# Mutating a minibinder against an Escherichia coli helix-turn-helix transcriptional regulator

Target sequence: DVYKRQLLNSVCKVMEPLLLGHQLVSQIRKKIFFYILEETDKEIFKRLINNNLPKHRQVYKIAYLLSRIHEIEPLVYSLSVSTDITFTEKIKKIIESDLSRNWKLMDLRDILHMSEVSIRKKLEKENNNFNALVLDIRMHHAAKMITSTEKHINSIAYDVGYTSTSYFIRNFKSYFGITPKQFSLKVKRNN

Starting binder: MSEEEKNRIKIAILEGAIAFLEEAIKTLEYLVKEFPDEPFLRVILAHAKYLYKSAMRNYRFALSK

This is the structural model for those sequences.
């Protein structure tokens, strides 16, 4: 739909002053990030979820969501600076410190000085398992790299810990429902 | 700053993040239905749900203290 794409571009221009504010007021943005997200962003977001909006206005919701997801990631990251974090978050930080590594449970055993059984039990207590956690981390980092970089798909596969690009593609499609190439074409079609 | 004060701040941050992510997920689920030929929306929805799962896990942990 040509109208949808033109409207999306127009909405991005309206959002441009918000994006420029990121660099000009970075210290104030960190403060606001903790407090205003609780109320102001909720109110703005609720106005955009009008169930009676015509389809062309729904593009504003897409633009708003895209602009806000980047801000949410730093907020979630700031929670990891607390000394009191879940075991899952501790493992996630270890894996993310060397994402291209082919992580095995025995690697965590050596780093954490814990038996593999103990690691499994602590993850299970938090409704997780090692293989699922690694898959989650790899897939979401890959999707982020596709949107934020110009790297080839084979480079992204390597960067998130795959030695086989075809295996990466299969896992990405199984996880998200589209291939990395299909996703890349959609997010980068902005001419 | 005491550990109790740090935990209180953590709870407040998580409540804000959770509220935002719940609204984002509702909107993305609606958009995925309205634009079935835009499959990239499914990836964004999955990412929002991934962040939400992490935030809820940390929130429940912070409340248990």
């Amino acid at each position: 739909d040509v109208y949808k794409r033109q409207l999306l571009n127009s909405v991005c221009k309206v959002m441009e002053p918000l994006l420029l504010g990121h660099q000009l007021v970075s210290q104030i943005r960190k403060k606001i990030f903790f407090y205003i997200l609780e109320e102001t962003d909720k109110e703005i977001f609720k106005r955009l979820i009008n169930n009676n909006l015509p389809k062309h206005r729904q593009v504003y919701k897409i633009a708003y969501l895209l602009s806000r997801i980047h801000e949410i990631e730093p907020l979630v990251y700031s929670l990891s600076v607390s000394t009191d974090i879940t075991f899952t978050e501790k493992i996630k930080k270890i894996i993310e410190s060397d994402l291209s590594r082919n992580w095995k449970l025995m690697d965590l055993r050596d780093i954490l000085h814990m038996s593999e059984v103990s690691i499994r039990k602590k993850l299970e207590k938090e409704n997780n398992n090692f293989n699922a956690l690694v898959l989650d981390i790899r897939m979401h980092h890959a999707a982020k790299m596709i949107t934020s970089t110009e790297k080839h798909i084979n480079s992204i596969a390597y960067d998130v810990g795959y030695t086989s690009t075809s295996y990466f593609i299969r896992n990405f499609k199984s996880y998200f429902g589209i291939t990395p190439k299909q996703f890349s074409l959609k997010v980068k079609r902005n001419n | 700053m005491s550990e109790e004060e740090k935990n209180r701040i953590k709870i407040a941050i998580l409540e804000g993040a959770i509220a935002f992510l719940e609204e984002a997920i509702k909107t993305l689920e609606y958009l995925v239905k309205e634009f079935p030929d835009e499959p990239f929306l499914r990836v964004i929805l999955a990412h929002a749900k991934y962040l939400y799962k992490s935030a809820m896990r940390n929130y429940r942990f912070a409340l248990s203290k």

All structures and outcomes here are computed predictions, not laboratory measurements.

## Alanine 17 to methionine, phenylalanine 35 to methionine, phenylalanine 40 to tryptophan, alanine 48 to tryptophan

With these mutations, the binder was predicted to bind more tightly than the starting design. Neither alanine had made steady contact, but Met17 reached target Leu75, Val76 and Leu79, and Trp48 met target Ile69 and Ile72. Trp40 kept target Phe183, Lys186 and Val187 and added Asn190 and Leu8, the latter shared with binder Met35. Greater hydrophobic coverage probably helped, and this variant became the baseline.

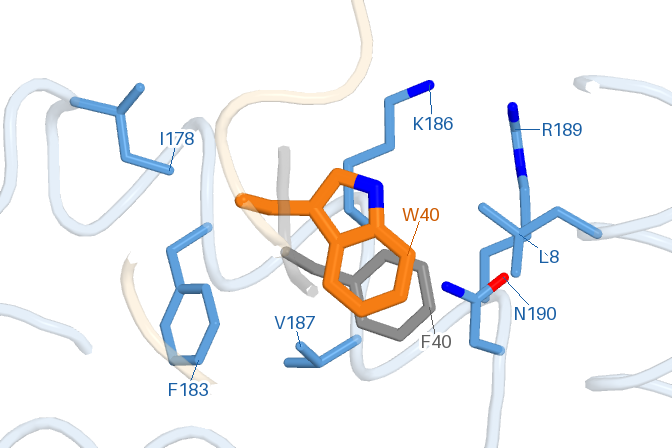
Phenylalanine 40 (gray) to tryptophan (orange), with target residues including Phe183, Lys186 and Val187 in blue. These views use one predicted model apiece and draw its polar contacts as dashes; the discussion ignores those that don't recur across predictions.

## Glutamate 23 to tyrosine, tryptophan 40 to isoleucine

Compared with the baseline, this variant showed a large loss of predicted affinity. Binder Glu23 had rested against target Phe45 and Ile49, and isoleucine may have been too small to replace Trp40. The binder could not be placed reliably, so its new contacts were unknown, and the baseline stood.

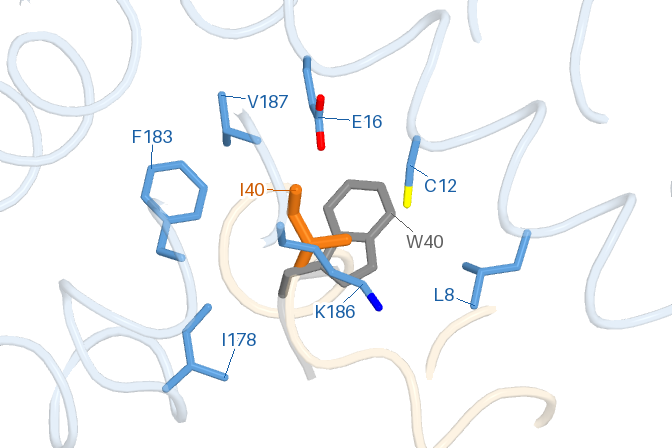
Tryptophan 40 to isoleucine, with target Phe183, Lys186 and Val187.

## Glutamate 38 to aspartate, valine 43 to glutamine

Once the binder acquired this pair, the modelled complex was far less stable. No dependable arrangement emerged. Shortening binder Glu38 may have broken its salt bridges to target Arg5 and Lys186, while polar glutamine probably suited target Phe176, Ile178 and Phe183 less than valine had. Both mutations were dropped.

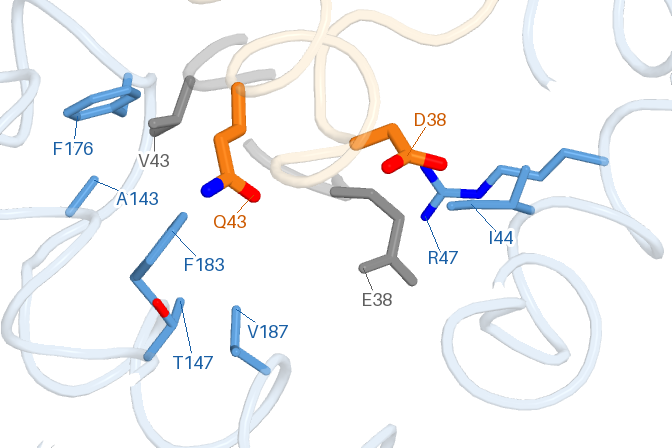
Valine 43 to glutamine and glutamate 38 to aspartate, with target Phe176, Phe183 and Val187.

## Methionine 35 to tyrosine, histidine 47 to methionine

The model suggested that these mutations left affinity higher than before. Binder His47 had hydrogen-bonded to target His140; Met47 instead lay against target Ile69, Ala143, Lys144 and Thr147, whose nonpolar portions plausibly suited its flexible chain. As the binder shifted, position 35 traded target Lys4 and Leu8 for Lys55 and Gln58, and binder Trp40 and Leu41 gained target Ile62. This became the baseline.

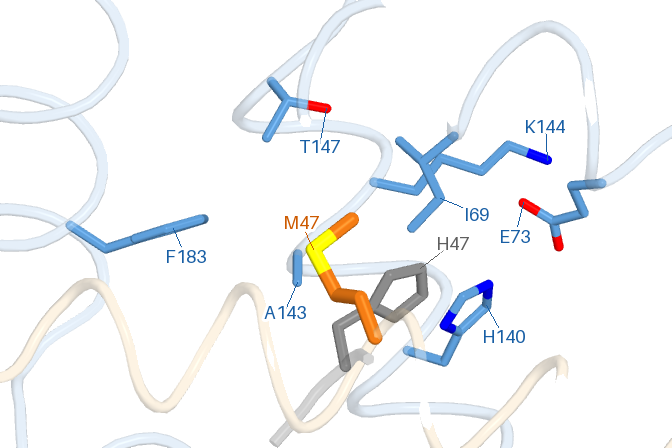
Histidine 47 to methionine, with target Ile69, His140, Ala143 and Thr147.

## Methionine 17 to phenylalanine, glutamate 23 to aspartate, proline 39 to arginine, methionine 47 to tyrosine

Through these mutations, predicted affinity fell sharply. Binder Tyr47 touched only target His140, perhaps being too bulky for methionine's niche. The binder moved, Phe17 lost target Leu75 and Leu79 while finding other partners, and Asp23 lost target Phe45. Arg39's new hydrogen bond to the target Gly177 backbone apparently could not compensate, and the baseline remained.

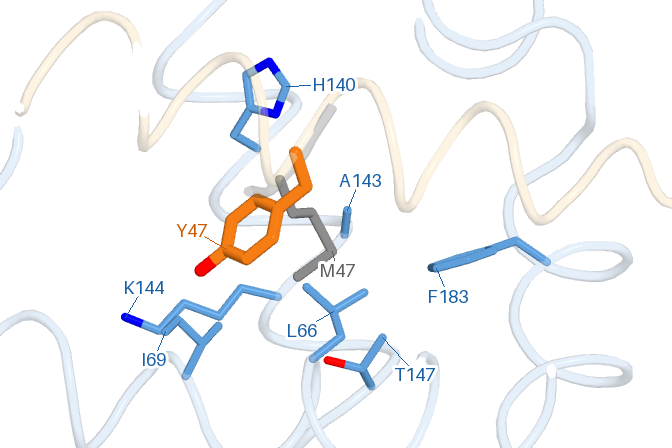
Methionine 47 to tyrosine, with target Leu66, Ile69 and His140.

## Methionine 47 to tyrosine, serine 54 to glycine

For this variant, computed binding strength shrank greatly, and the binder's placement was uncertain. Glycine removed the hydroxyl that had hydrogen-bonded to target Glu89 and Lys92, and may have loosened the helix. Binder Tyr47 was again suspect, though not tested alone. Neither was kept.

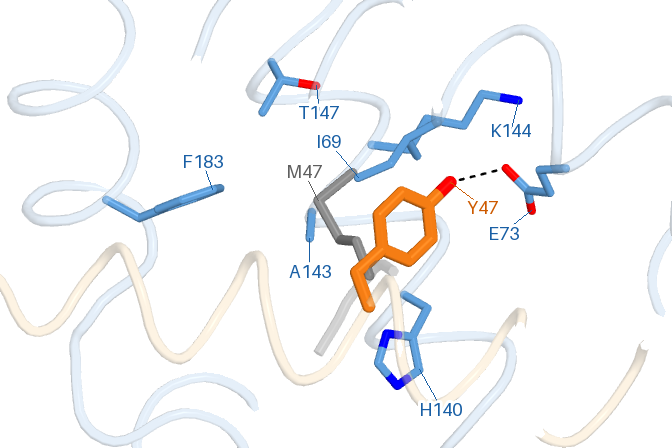
Methionine 47 to tyrosine, with target Ile69, Glu73 and Lys144.

## Glutamate 15 to lysine, tryptophan 40 to glutamate, tryptophan 48 to valine, asparagine 58 to leucine

This binder was predicted to hold the target far more loosely, without a clear docking position, and was discarded. Its Glu15 and Asn58 had made little or no contact. The likelier cost was losing both tryptophans, including Trp48's packing against target Leu65, Arg68 and Ile69.

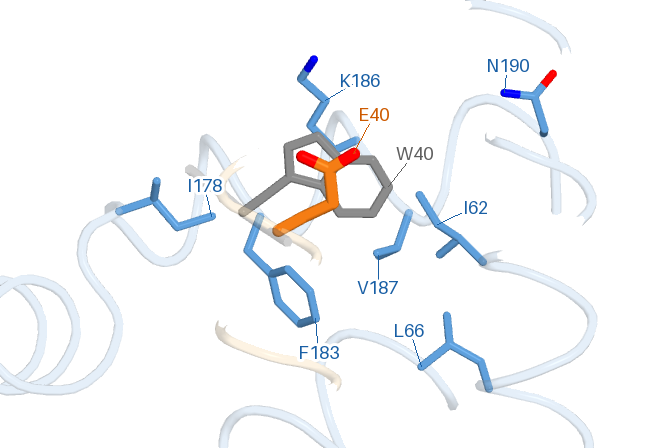
Tryptophan 40 to glutamate, with target Ile62, Phe183 and Val187.

## Leucine 41 to asparagine, lysine 65 to glutamate

Relative to the baseline, this pair brought a steep loss of expected affinity and was set aside. No trustworthy structure showed why. Binder Leu41 had covered hydrophobic target Ile62, and Lys65 had formed a salt bridge with target Asp84, which glutamate would tend to repel.

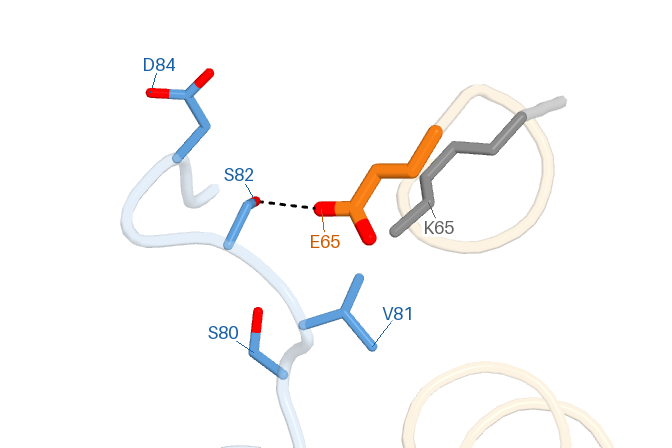
Lysine 65 to glutamate, with target Ser82 and Asp84.

## Leucine 14 to phenylalanine, glutamate 15 to serine, tyrosine 30 to histidine, isoleucine 44 to leucine

With these mutations acquired, the complex was predicted to be much less stable, so the baseline stayed. Binder Leu14 had touched target Leu79, and Ile44 had touched target Leu66 and Phe183; the other two lacked steady partners. Side-chain shape may have mattered, but the unresolved geometry left the result unexplained.

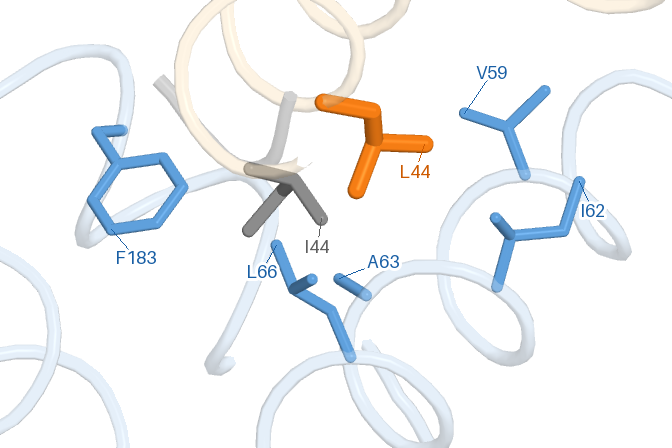
Isoleucine 44 to leucine, with target Ile62, Leu66 and Phe183.

## Leucine 41 to glutamate, valine 43 to glutamate

The model put affinity far lower than before and found no convincing fit. Binder Leu41 had faced target Ile62, and Val43 had faced target Phe176, Ile178 and Phe183. Burying charges against such oily surfaces was probably costly. Neither mutation was retained.

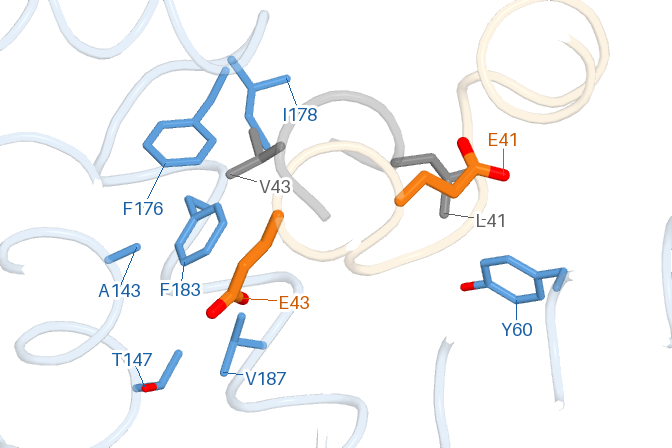
Valine 43 and leucine 41 to glutamate, with target Phe176, Ile178 and Phe183.

## Phenylalanine 20 to glutamate, alanine 46 to histidine

Through this pair, predicted affinity rose. Binder Phe20 had lain against target Phe45, Tyr64 and Ile72; Glu20 kept Ile72 and formed a salt bridge with target Arg68, which plausibly made its charge welcome. Binder His46 kept alanine's contact with target Phe176 and added Tyr175. Both entered the baseline.

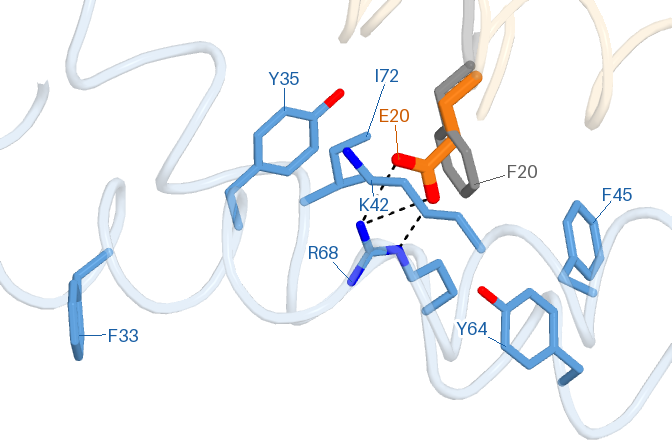
Phenylalanine 20 to glutamate, with target Phe45, Arg68 and Ile72.

## Leucine 14 to lysine, isoleucine 44 to serine

For this variant, modelled binding strength dropped steeply. Binder Lys14 replaced packing against target Leu79 with a hydrogen bond to its backbone, and Ser44 only grazed target Leu66. The binder shifted, shedding contacts with target Ile49 and Ile72. Polar groups seemed poor substitutes for hydrophobic bulk, and the baseline held.

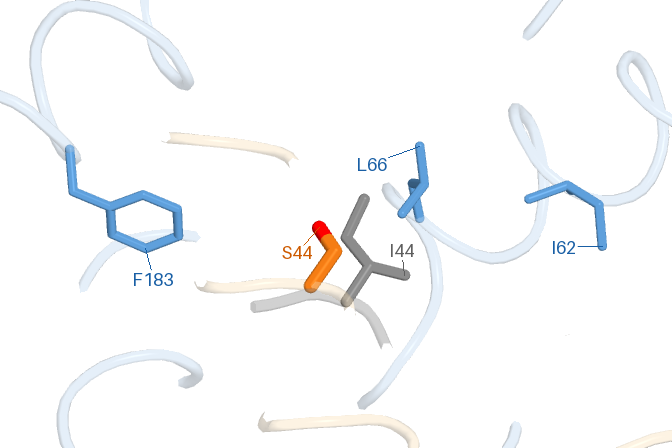
Isoleucine 44 to serine, with target Ile62, Leu66 and Phe183.

## Lysine 26 to alanine, valine 32 to isoleucine, tyrosine 35 to phenylalanine, phenylalanine 61 to histidine

This binder was predicted to grip more tightly and became the baseline. Its His61 preserved ring packing against target Asp84, Ile85 and Thr86 and added a hydrogen bond to Asp84, one possible contributor. Binder Phe35 kept tyrosine's partners, positions 26 and 32 still lacked steady contacts, and Leu31 gained target Lys61.

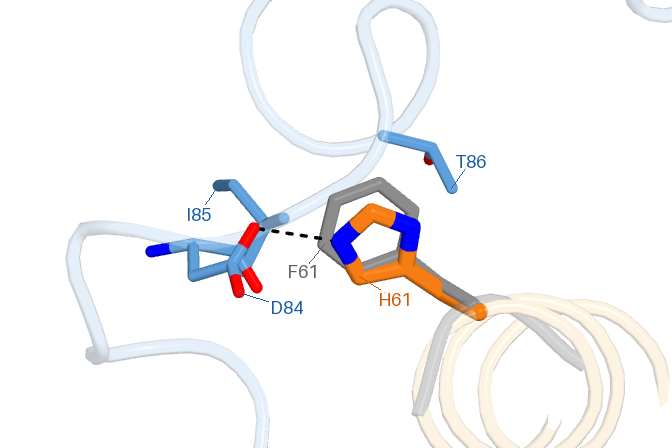
Phenylalanine 61 to histidine, with target Asp84, Ile85 and Thr86.

## Glutamate 23 to asparagine, phenylalanine 35 to leucine, leucine 51 to phenylalanine, asparagine 58 to aspartate

Against the baseline, this variant showed a large loss of computed affinity and was dropped. In the shifted binder, Asn23 and Leu35 lost steady contact, and Asp58 lacked asparagine's hydrogen bond to target Ser80. Phe51 kept target Glu73 but lost Ile69 and His140, perhaps because its ring fitted poorly.

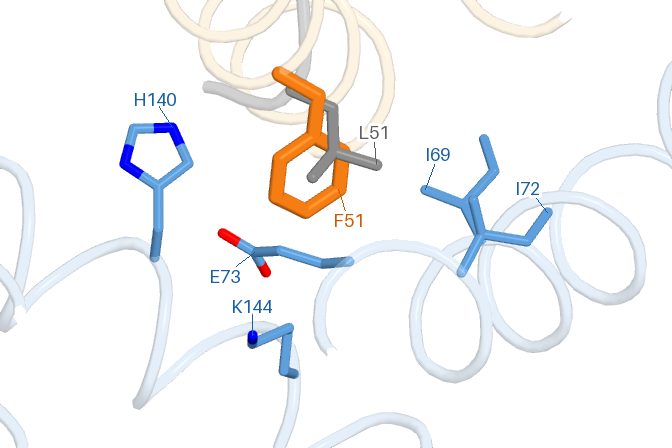
Leucine 51 to phenylalanine, with target Ile69, Glu73 and His140.

## Glutamate 20 to isoleucine, tryptophan 40 to glutamate, arginine 57 to tyrosine, histidine 61 to arginine

Given these mutations, the predicted complex was far less stable and had no reliable geometry. Binder Glu20 and Arg57 had formed salt bridges with target Arg68 and Glu89, respectively. Removing those charges along with the Trp40 and His61 rings probably weakened several anchors at once. The baseline was unchanged.

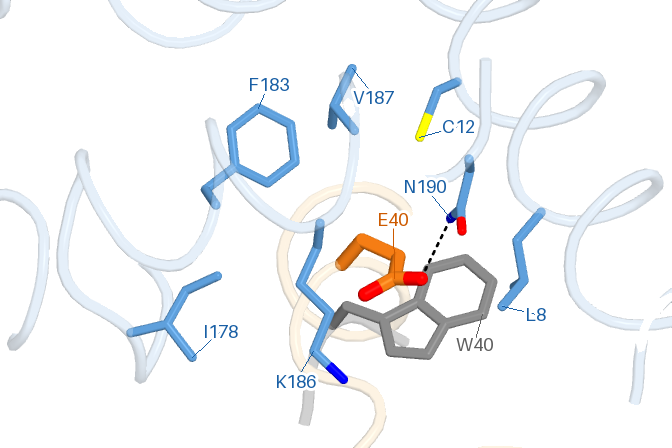
Tryptophan 40 to glutamate, with target Phe183, Lys186 and Asn190.

## The final design and what the predictions favored

The best design, predicted to bind far better than the start, carried the new residues Met17, Glu20, Ala26, Ile32, Trp40, His46, Met47, Trp48 and His61.

Final binder: MSEEEKNRIKIAILEGMIAELEEAIATLEYLIKEFPDEPWLRVILHMWKYLYKSAMRNYRHALSK

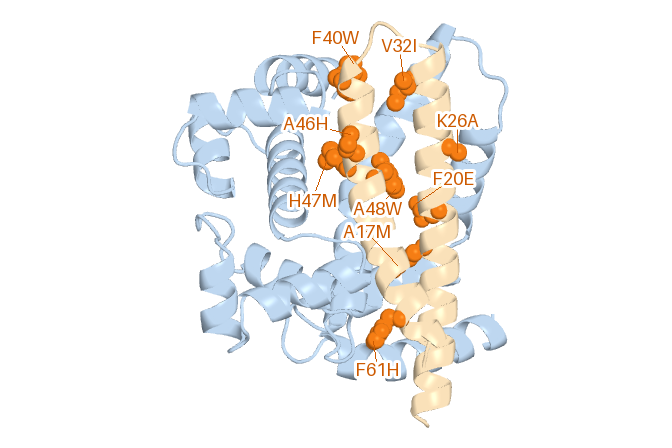
The final complex, with the target pale blue, the binder pale orange and side chains that differ from the start as orange spheres.

Because mutations always came in groups, individual preferences were inferred. The predictions favored a hydrophobic face on the binder's second helix: broad tryptophans at 40 and 48 against target Phe183 and Ile69, flexible methionine at 47 near target Ala143, and aliphatic residues at 41, 43, 44 and 51. On the first helix, they favored nonpolar Leu14 and Met17 over target Leu79.

Around that core, they favored polar groups with partners: binder Glu20 with target Arg68, binder Ser54 and Arg57 with target Glu89, and binder His61 and Lys65 with target Asp84. They disfavored variants that shrank the tryptophans, put polar residues at 41, 43 or 44, placed aromatic bulk at 47 or 51, or reversed the charge at 65.